# Antibody mutations at the surface of an AcrR family regulator

The target is an AcrR family transcriptional regulator from Streptomyces: MNREPRSDAVRNRQAILAAADELFARADGRTVSTDDVAAAAGVGKGTIFRAFGDRAGLLDALFERRAEGLRAEIIEAEGRNLGEGPQARVSGILRAVVRFKVANLSLVRAIEDAAGRRGSQSLFDSPPYRAVYRVLTEQIDSLPGPADRRMSSSWAAHVLLSAVRVDLLDHLLGEQMSAAELEEAVDALAQRLLPT

The starting antibody Fv, numbered sequentially along each chain, is: VH: QITLKESGPTLVKPTQTLTLTCTVSGFSVDDISVHWIRQPPGKALEWLGVIVSETHKLYNAAFMSRLTITKDNSKNQVVLTMNNMDPVDTATYYCARLHFFAQHFQYWGQGTLVTVSS VL: DIQMTQSPSSLSASVGDRVTITCKASQDIFISLAWYQQKPGKAPKLLIYDASKRATGVPDRFSGSGYGTDFTFTISSLQPEDIATYFCQQESLLTVTFGQGTKLEIK

Predicted starting complex, target first:
Amino acid sequence: MNREPRSDAVRNRQAILAAADELFARADGRTVSTDDVAAAAGVGKGTIFRAFGDRAGLLDALFERRAEGLRAEIIEAEGRNLGEGPQARVSGILRAVVRFKVANLSLVRAIEDAAGRRGSQSLFDSPPYRAVYRVLTEQIDSLPGPADRRMSSSWAAHVLLSAVRVDLLDHLLGEQMSAAELEEAVDALAQRLLPT
Amino acid sequence: QITLKESGPTLVKPTQTLTLTCTVSGFSVDDISVHWIRQPPGKALEWLGVIVSETHKLYNAAFMSRLTITKDNSKNQVVLTMNNMDPVDTATYYCARLHFFAQHFQYWGQGTLVTVSS
Amino acid sequence: DIQMTQSPSSLSASVGDRVTITCKASQDIFISLAWYQQKPGKAPKLLIYDASKRATGVPDRFSGSGYGTDFTFTISSLQPEDIATYFCQQESLLTVTFGQGTKLEIK
Repeated sequence: MNREPRSDAVRNRQAILAAADELFARADGRTVSTDDVAAAAGVGKGTIFRAFGDRAGLLDALFERRAEGLRAEIIEAEGRNLGEGPQARVSGILRAVVRFKVANLSLVRAIEDAAGRRGSQSLFDSPPYRAVYRVLTEQIDSLPGPADRRMSSSWAAHVLLSAVRVDLLDHLLGEQMSAAELEEAVDALAQRLLPT
Repeated sequence: QITLKESGPTLVKPTQTLTLTCTVSGFSVDDISVHWIRQPPGKALEWLGVIVSETHKLYNAAFMSRLTITKDNSKNQVVLTMNNMDPVDTATYYCARLHFFAQHFQYWGQGTLVTVSS
Repeated sequence: DIQMTQSPSSLSASVGDRVTITCKASQDIFISLAWYQQKPGKAPKLLIYDASKRATGVPDRFSGSGYGTDFTFTISSLQPEDIATYFCQQESLLTVTFGQGTKLEIK
């Protein structure tokens, strides 16, 4: 049976993603280059470029593999906090984001750095940012209070997400804060920012 | 390449329990979230629920009292169970996968029509 | 609980016409909106995501726009193969809501 070009390309893509996934998992906050991935996967840089377009395409594919974990954490937080009301649900989402970013520090840094360099696109237009921003605004809009505080929900969501940027989290981890302490800090911020 | 395929009965009597199976190929069901969506004839699509894992499930409130979604990892399947079927539950039932960042359904099963009548 | 209201519910047009369909969200969904084409007996096919981005392989005649609560889908020059039902979909990480659909027919 003859080899098909599409099936070779699929195997190369999967091998590259598996190698990259392992490399980012071990990086522990260090930068992972495209050259590092090529070496770990046993392929040339040209093969990575053909499979993913560029570094950003590789990073997006890697993040999609891990993003189901973040969704699961958010669903669990919503279930756990339903009886405590919308403020607790917002805090649960933020804690899930902190846990995810700390567990995936090198990858999230690479993604947030790449989003900042995409010409006319900003971090705020990136799909990961928009997904979490949307969930936060939905929960904040369900909090009790005047219906005419629209700026507070949009502003509040952006402020909360700014407080969990990976560059800040990485800095605070380097100052010996634990992931649990970072989660407690976002809880405290949400309590002070959002109405009771 | 992921494919999804629904299977199960095409005719169910009122008050009976519907069980549909979504067979997934190309991915482990442990690595993806699977959604169930239905469409009554000539009407809008209705989202039923999602399973991410056995401990992380979300159901549409309109159906949650009679809806259960489970995974069977040994067969790489997702199972929909809906109790107390009524003729208004006649619909085509789909399983589908939503990508976290795409915020849209890239992969749909072909759908299976379930008719609820005596 | 987010509701999506789509209009019109049905539409007849001639080949070459510009066709416009609208979708209104009950609350601000930013740009989290997709448009699908569904032909009889088939699963839906994604055309537009993020309100305005065409999916891979979708012809240039299909476009979308909108932000917040008001969204528009346009076919710039209707073709015979465009007979289908079109519907919008909002998505959050927790819930998914569909518009009721617009049945498009060729005169």

All structures and binding effects described here are computed, and none has been measured.

## Heavy-chain CDR-H3 and CDR-H2, and light-chain CDR-L1

With heavy-chain Phe101Val + light-chain Ile29Glu, the antibody is predicted to bind worse than the starting sequence, its parent. Phe101 rests against target Phe63, Glu64, Ala67, Pro127 and Pro128. Valine packs against only Phe63 and Pro127, although its backbone hydrogen-bonds to Glu64. Light-chain position 29 also loses its contact with target Arg134. Either loss could explain the decline.

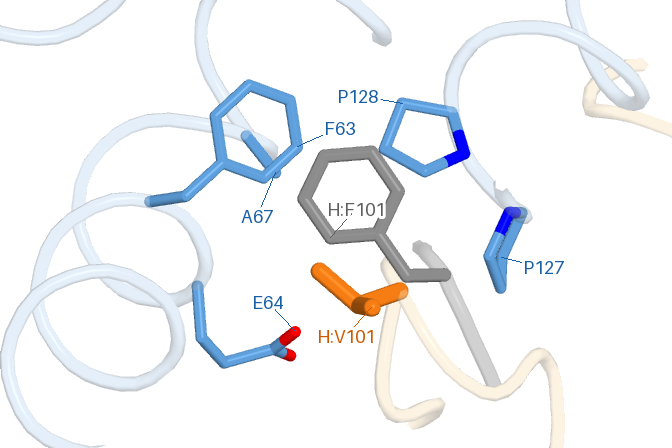
Heavy-chain Phe101Val, with the old side chain gray, the new one orange, and target Phe63, Glu64, Ala67, Pro127 and Pro128 blue. Dashes in these pictures mark polar contacts in a single prediction; the text goes by what most predictions agree on, which may be fewer bonds.

The modeled complex suggests that heavy-chain His56Tyr + light-chain Phe30His + Ile31Asn greatly loosens binding. In the parent, His56 packs against and hydrogen-bonds to target Ala72 and Glu76, while Phe30 lies against target Arg130 and Ile31 grazes it. The variant cannot be placed reliably, so its new contacts are unknown.

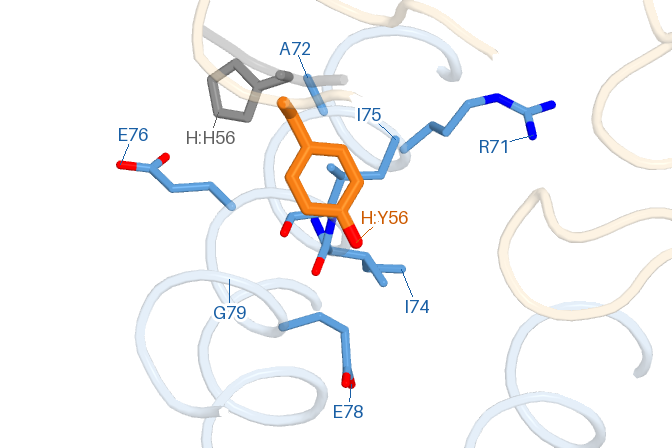
Heavy-chain His56Tyr, overlaid on the parent's pose near target Ala72, Ile75 and Glu76.

According to the prediction, heavy-chain His56Pro + light-chain Ser92Phe binds far worse than the parent sequence. Again, no dependable pose emerges. Proline cannot supply histidine's side-chain hydrogen bonds, and phenylalanine adds bulk where Ser92 brushes target Arg134 and Glu138. Either could be responsible.

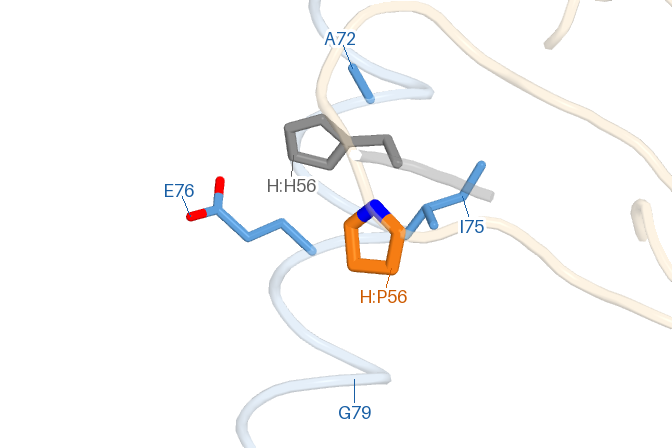
Heavy-chain His56Pro, overlaid on the parent's pose near target Ala72, Ile75 and Glu76.

In simulations, heavy-chain Glu54Asn + His56Tyr + light-chain Phe30His is predicted to bind much less favorably than the parent sequence. Glu54 has no stable target contact to lose, and the pose is again uncertain. These three large setbacks all replace His56, suggesting that its contacts help anchor the antibody.

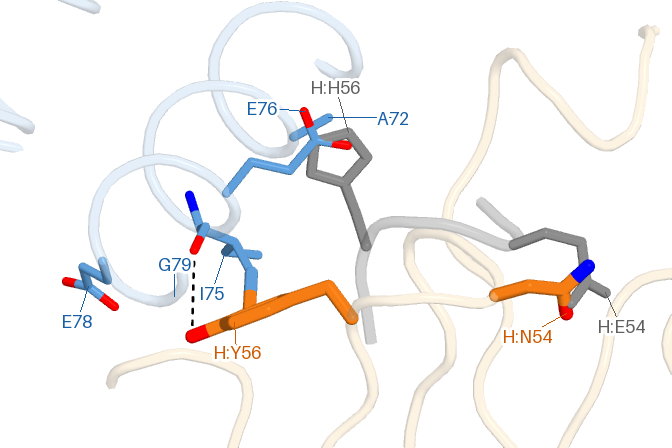
Heavy-chain Glu54Asn + His56Tyr, with target Ala72, Ile75, Glu76 and Glu78.

## Light-chain CDR-L3 and CDR-L2

All told, heavy-chain Ser33Asp + Leu98Asp + light-chain Leu93Pro is expected to bind more weakly. Position 33 trades a hydrogen bond with target Glu68 for a salt bridge with target Arg71, and position 98 loses its faint contacts. Leu93 packs against target Ala131 and Val135, but proline keeps only Ala131. The pose also shifts, making blame hard to assign.

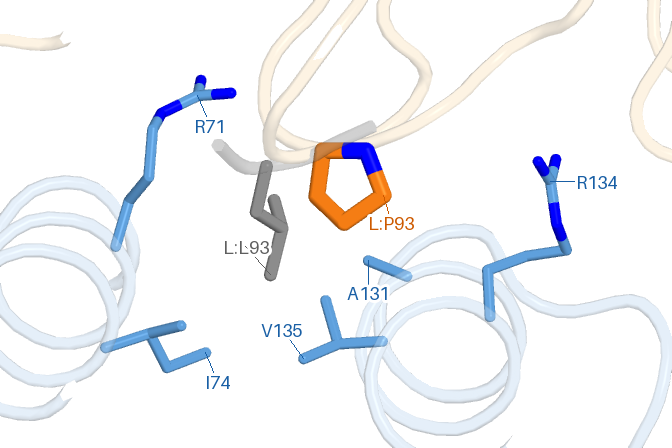
Light-chain Leu93Pro, with target Arg71, Ile74, Ala131, Arg134 and Val135.

As for light-chain Lys53Ser + Leu93Phe, predicted binding ends up worse. Serine removes a positive charge near target Arg130, and Phe93 reaches further, adding target Arg71 and Ile74. However, heavy-chain Phe100 leaves Arg71 for target Phe63, so the larger ring may crowd a neighbor.

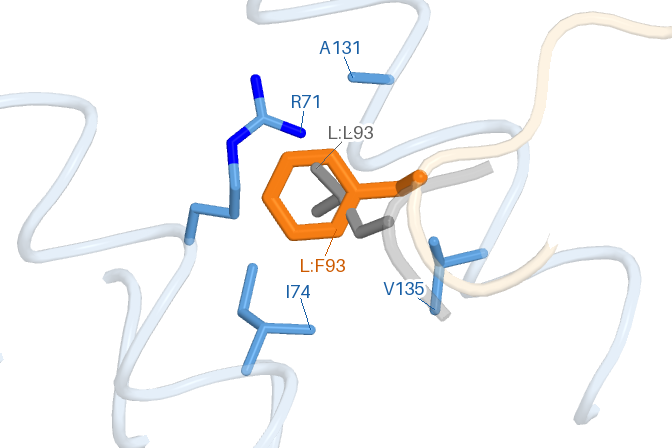
Light-chain Leu93Phe, with target Arg71, Ile74, Ala131 and Val135.

The modeled complex suggests that light-chain Lys53Arg + Leu93Ile leaves binding about unchanged. Position 53 no longer sits close to target Arg130. Ile93 gains target Arg71 and Ile74 but gives up Val135, and light-chain Thr95 gains a hydrogen bond to target Glu138. These exchanges may roughly cancel.

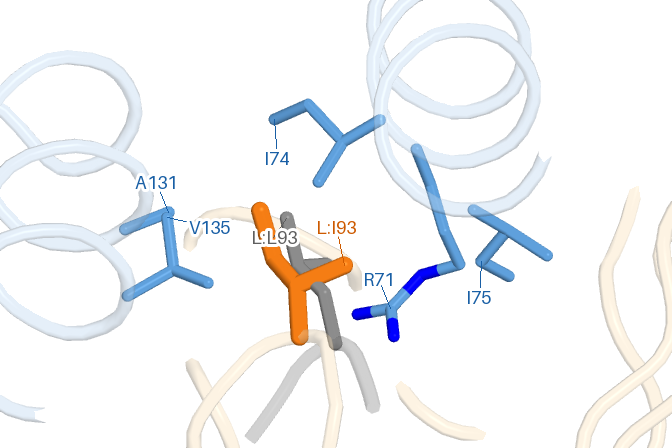
Light-chain Leu93Ile, with target Arg71, Ile74, Ala131 and Val135.

According to the prediction, heavy-chain Leu98Val + light-chain Asp50Glu binds much like the parent sequence. Glu50 preserves the salt bridge to target Arg130, and position 98 remains a marginal contact. The starting sequence is still the parent.

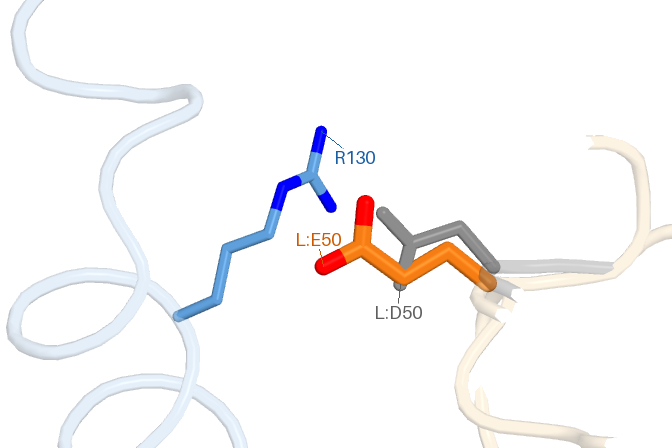
Light-chain Asp50Glu beside target Arg130, with the parent overlaid on the variant's pose.

## Light-chain CDR-L1 and heavy-chain CDR-H1

In simulations, light-chain Phe30His + Ile31Asn is predicted to bind more favorably, and it becomes the parent sequence. The contacts do not readily explain why: His30 gives up packing against target Arg130 and only grazes Thr137, while Asn31 brushes target Arg130 and Arg134. Light-chain Lys53 does move clear of Arg130, perhaps easing repulsion. The same pair fares far worse with heavy-chain His56Tyr added, which singles out that mutation as damaging.

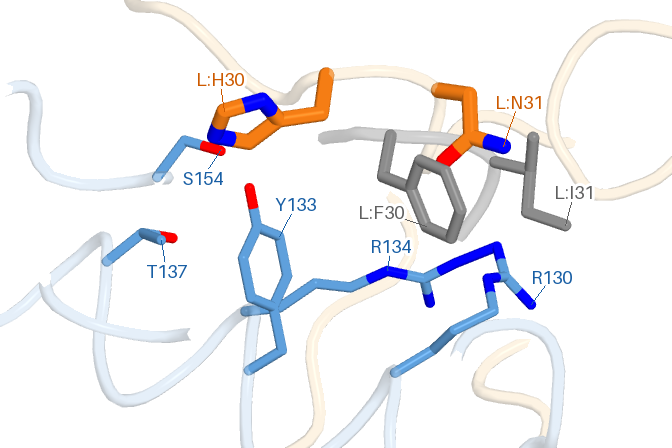
Light-chain Phe30His + Ile31Asn, with target Arg130, Tyr133, Arg134 and Thr137.

All told, heavy-chain Leu98Met + light-chain Ser32Phe + Glu91Gly is predicted to bind more strongly, and all three mutations carry forward. Target Arg134 loses a hydrogen bond from Ser32 and a salt bridge from Glu91, but Phe32 now lies against both it and target Arg130. Aromatic rings suit arginine's flat, charged end, a plausible source of the gain. Met98 still only skims target Arg71, though no mutation is tested alone.

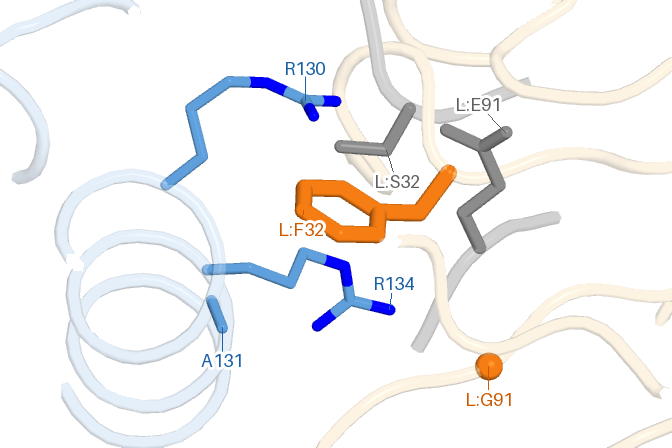
Light-chain Ser32Phe + Glu91Gly, with target Arg130, Ala131 and Arg134.

As for heavy-chain Asp31Glu + Ile32Tyr + light-chain Thr95Ser, computed binding ends up about the same, and the parent stays. Glu31 keeps the salt bridge to target Arg65. Tyr32 adds packing against target Glu64, perhaps offsetting the loss of Thr95's hydrogen bond to target Glu138.

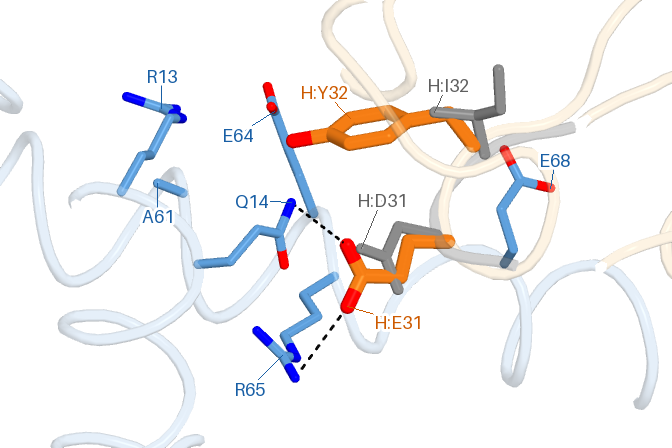
Heavy-chain Asp31Glu + Ile32Tyr, with target Glu64, Arg65 and Glu68.

The modeled complex suggests that heavy-chain Ser53Ile + Lys57Thr + light-chain Phe32Asp hardly changes binding, so it is not kept. Ile53 gains packing against target Glu68, and position 57 stays peripheral. Asp32 replaces aromatic packing with salt bridges to target Arg130 and Arg134, while light-chain Ser92 and Thr95 lose their hydrogen bonds to target Glu138. The arginine pair seems to accept either chemistry.

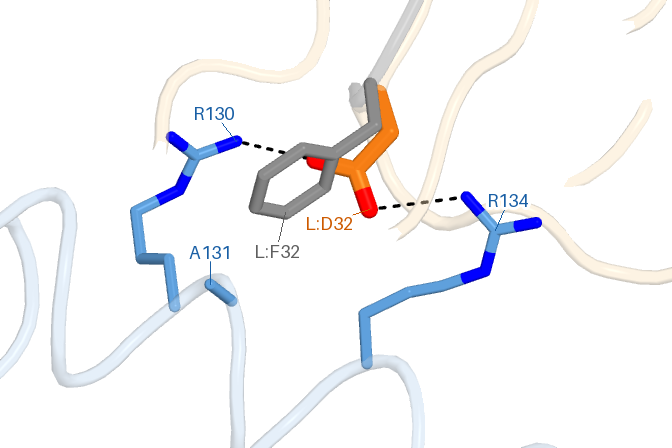
Light-chain Phe32Asp, with target Arg130, Ala131 and Arg134.

## Around target Glu64, Glu78 and Glu138

According to the prediction, heavy-chain Leu58Lys + His99Arg binds better and becomes the parent sequence. Leu58 and His99 make little or no target contact. Their longer, positive replacements form salt bridges, Lys58 with target Glu78 and Arg99 with target Glu64. The backbones of heavy-chain Met98 and Arg99 also hydrogen-bond to target Arg71. Complementary charge probably helps, although each mutation's share is unknown.

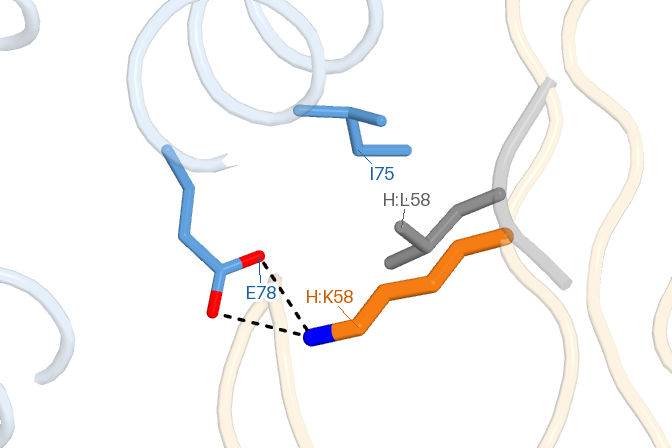
Heavy-chain Leu58Lys, with target Ile75 and Glu78.

In simulations, heavy-chain Ser28Asp + light-chain Ser92Asp is predicted to bind less favorably than the parent sequence. Asp28 scarcely reaches target Gln14. Ser92 hydrogen-bonds to target Glu138, whereas Asp92 puts a negative charge near both that residue and target Glu78. Repulsion is a likely cause, and heavy-chain Arg99 also loses its salt bridge.

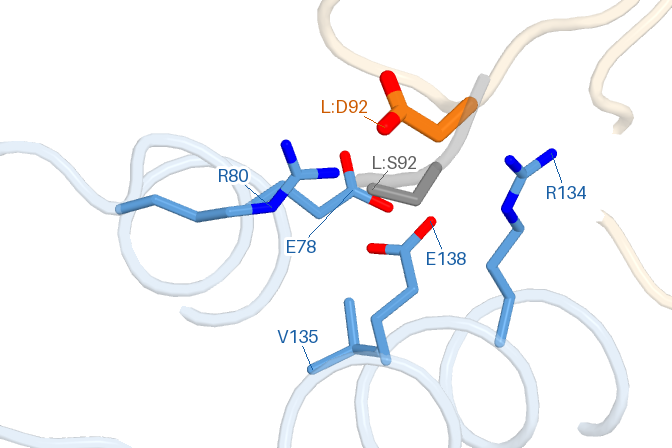
Light-chain Ser92Asp, with target Glu78, Arg134 and Glu138.

## The whole interface

The best design combines heavy-chain Leu58Lys + Leu98Met + His99Arg with light-chain Phe30His + Ile31Asn + Ser32Phe + Glu91Gly. It is predicted to bind far better than the start, and its interface is modeled with confidence.

Its sequence is: VH: QITLKESGPTLVKPTQTLTLTCTVSGFSVDDISVHWIRQPPGKALEWLGVIVSETHKKYNAAFMSRLTITKDNSKNQVVLTMNNMDPVDTATYYCARMRFFAQHFQYWGQGTLVTVSS VL: DIQMTQSPSSLSASVGDRVTITCKASQDIHNFLAWYQQKPGKAPKLLIYDASKRATGVPDRFSGSGYGTDFTFTISSLQPEDIATYFCQQGSLLTVTFGQGTKLEIK

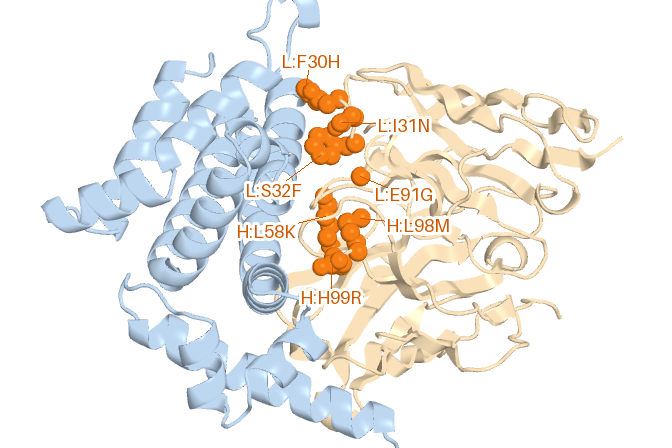
The final complex, with the target pale blue, the antibody pale orange and the mutated side chains as orange spheres.

The predictions favor a hydrophobic center, with heavy-chain Phe100 and Phe101 and aliphatic light-chain residues 93 and 94 against the target's helices. Around it they favor complementary charges: positive heavy-chain residues 58 and 99 facing target Glu78 and Glu64, and acidic heavy-chain 31 and light-chain 50 facing target Arg65 and Arg130. Target Arg130 and Arg134 appear to suit an aromatic or acidic light-chain residue 32, alongside polar residues at 30 and 31.

They also favor keeping heavy-chain His56 against target Ala72 and Glu76, and neutral hydrogen-bond donors at light-chain 92 and 95 facing target Glu138. Replacing His56 is the clearest thing to avoid. Shrinking heavy-chain Phe101, placing proline or phenylalanine at light-chain 93, and making light-chain 92 acidic also look unfavorable, though each is seen only alongside other mutations.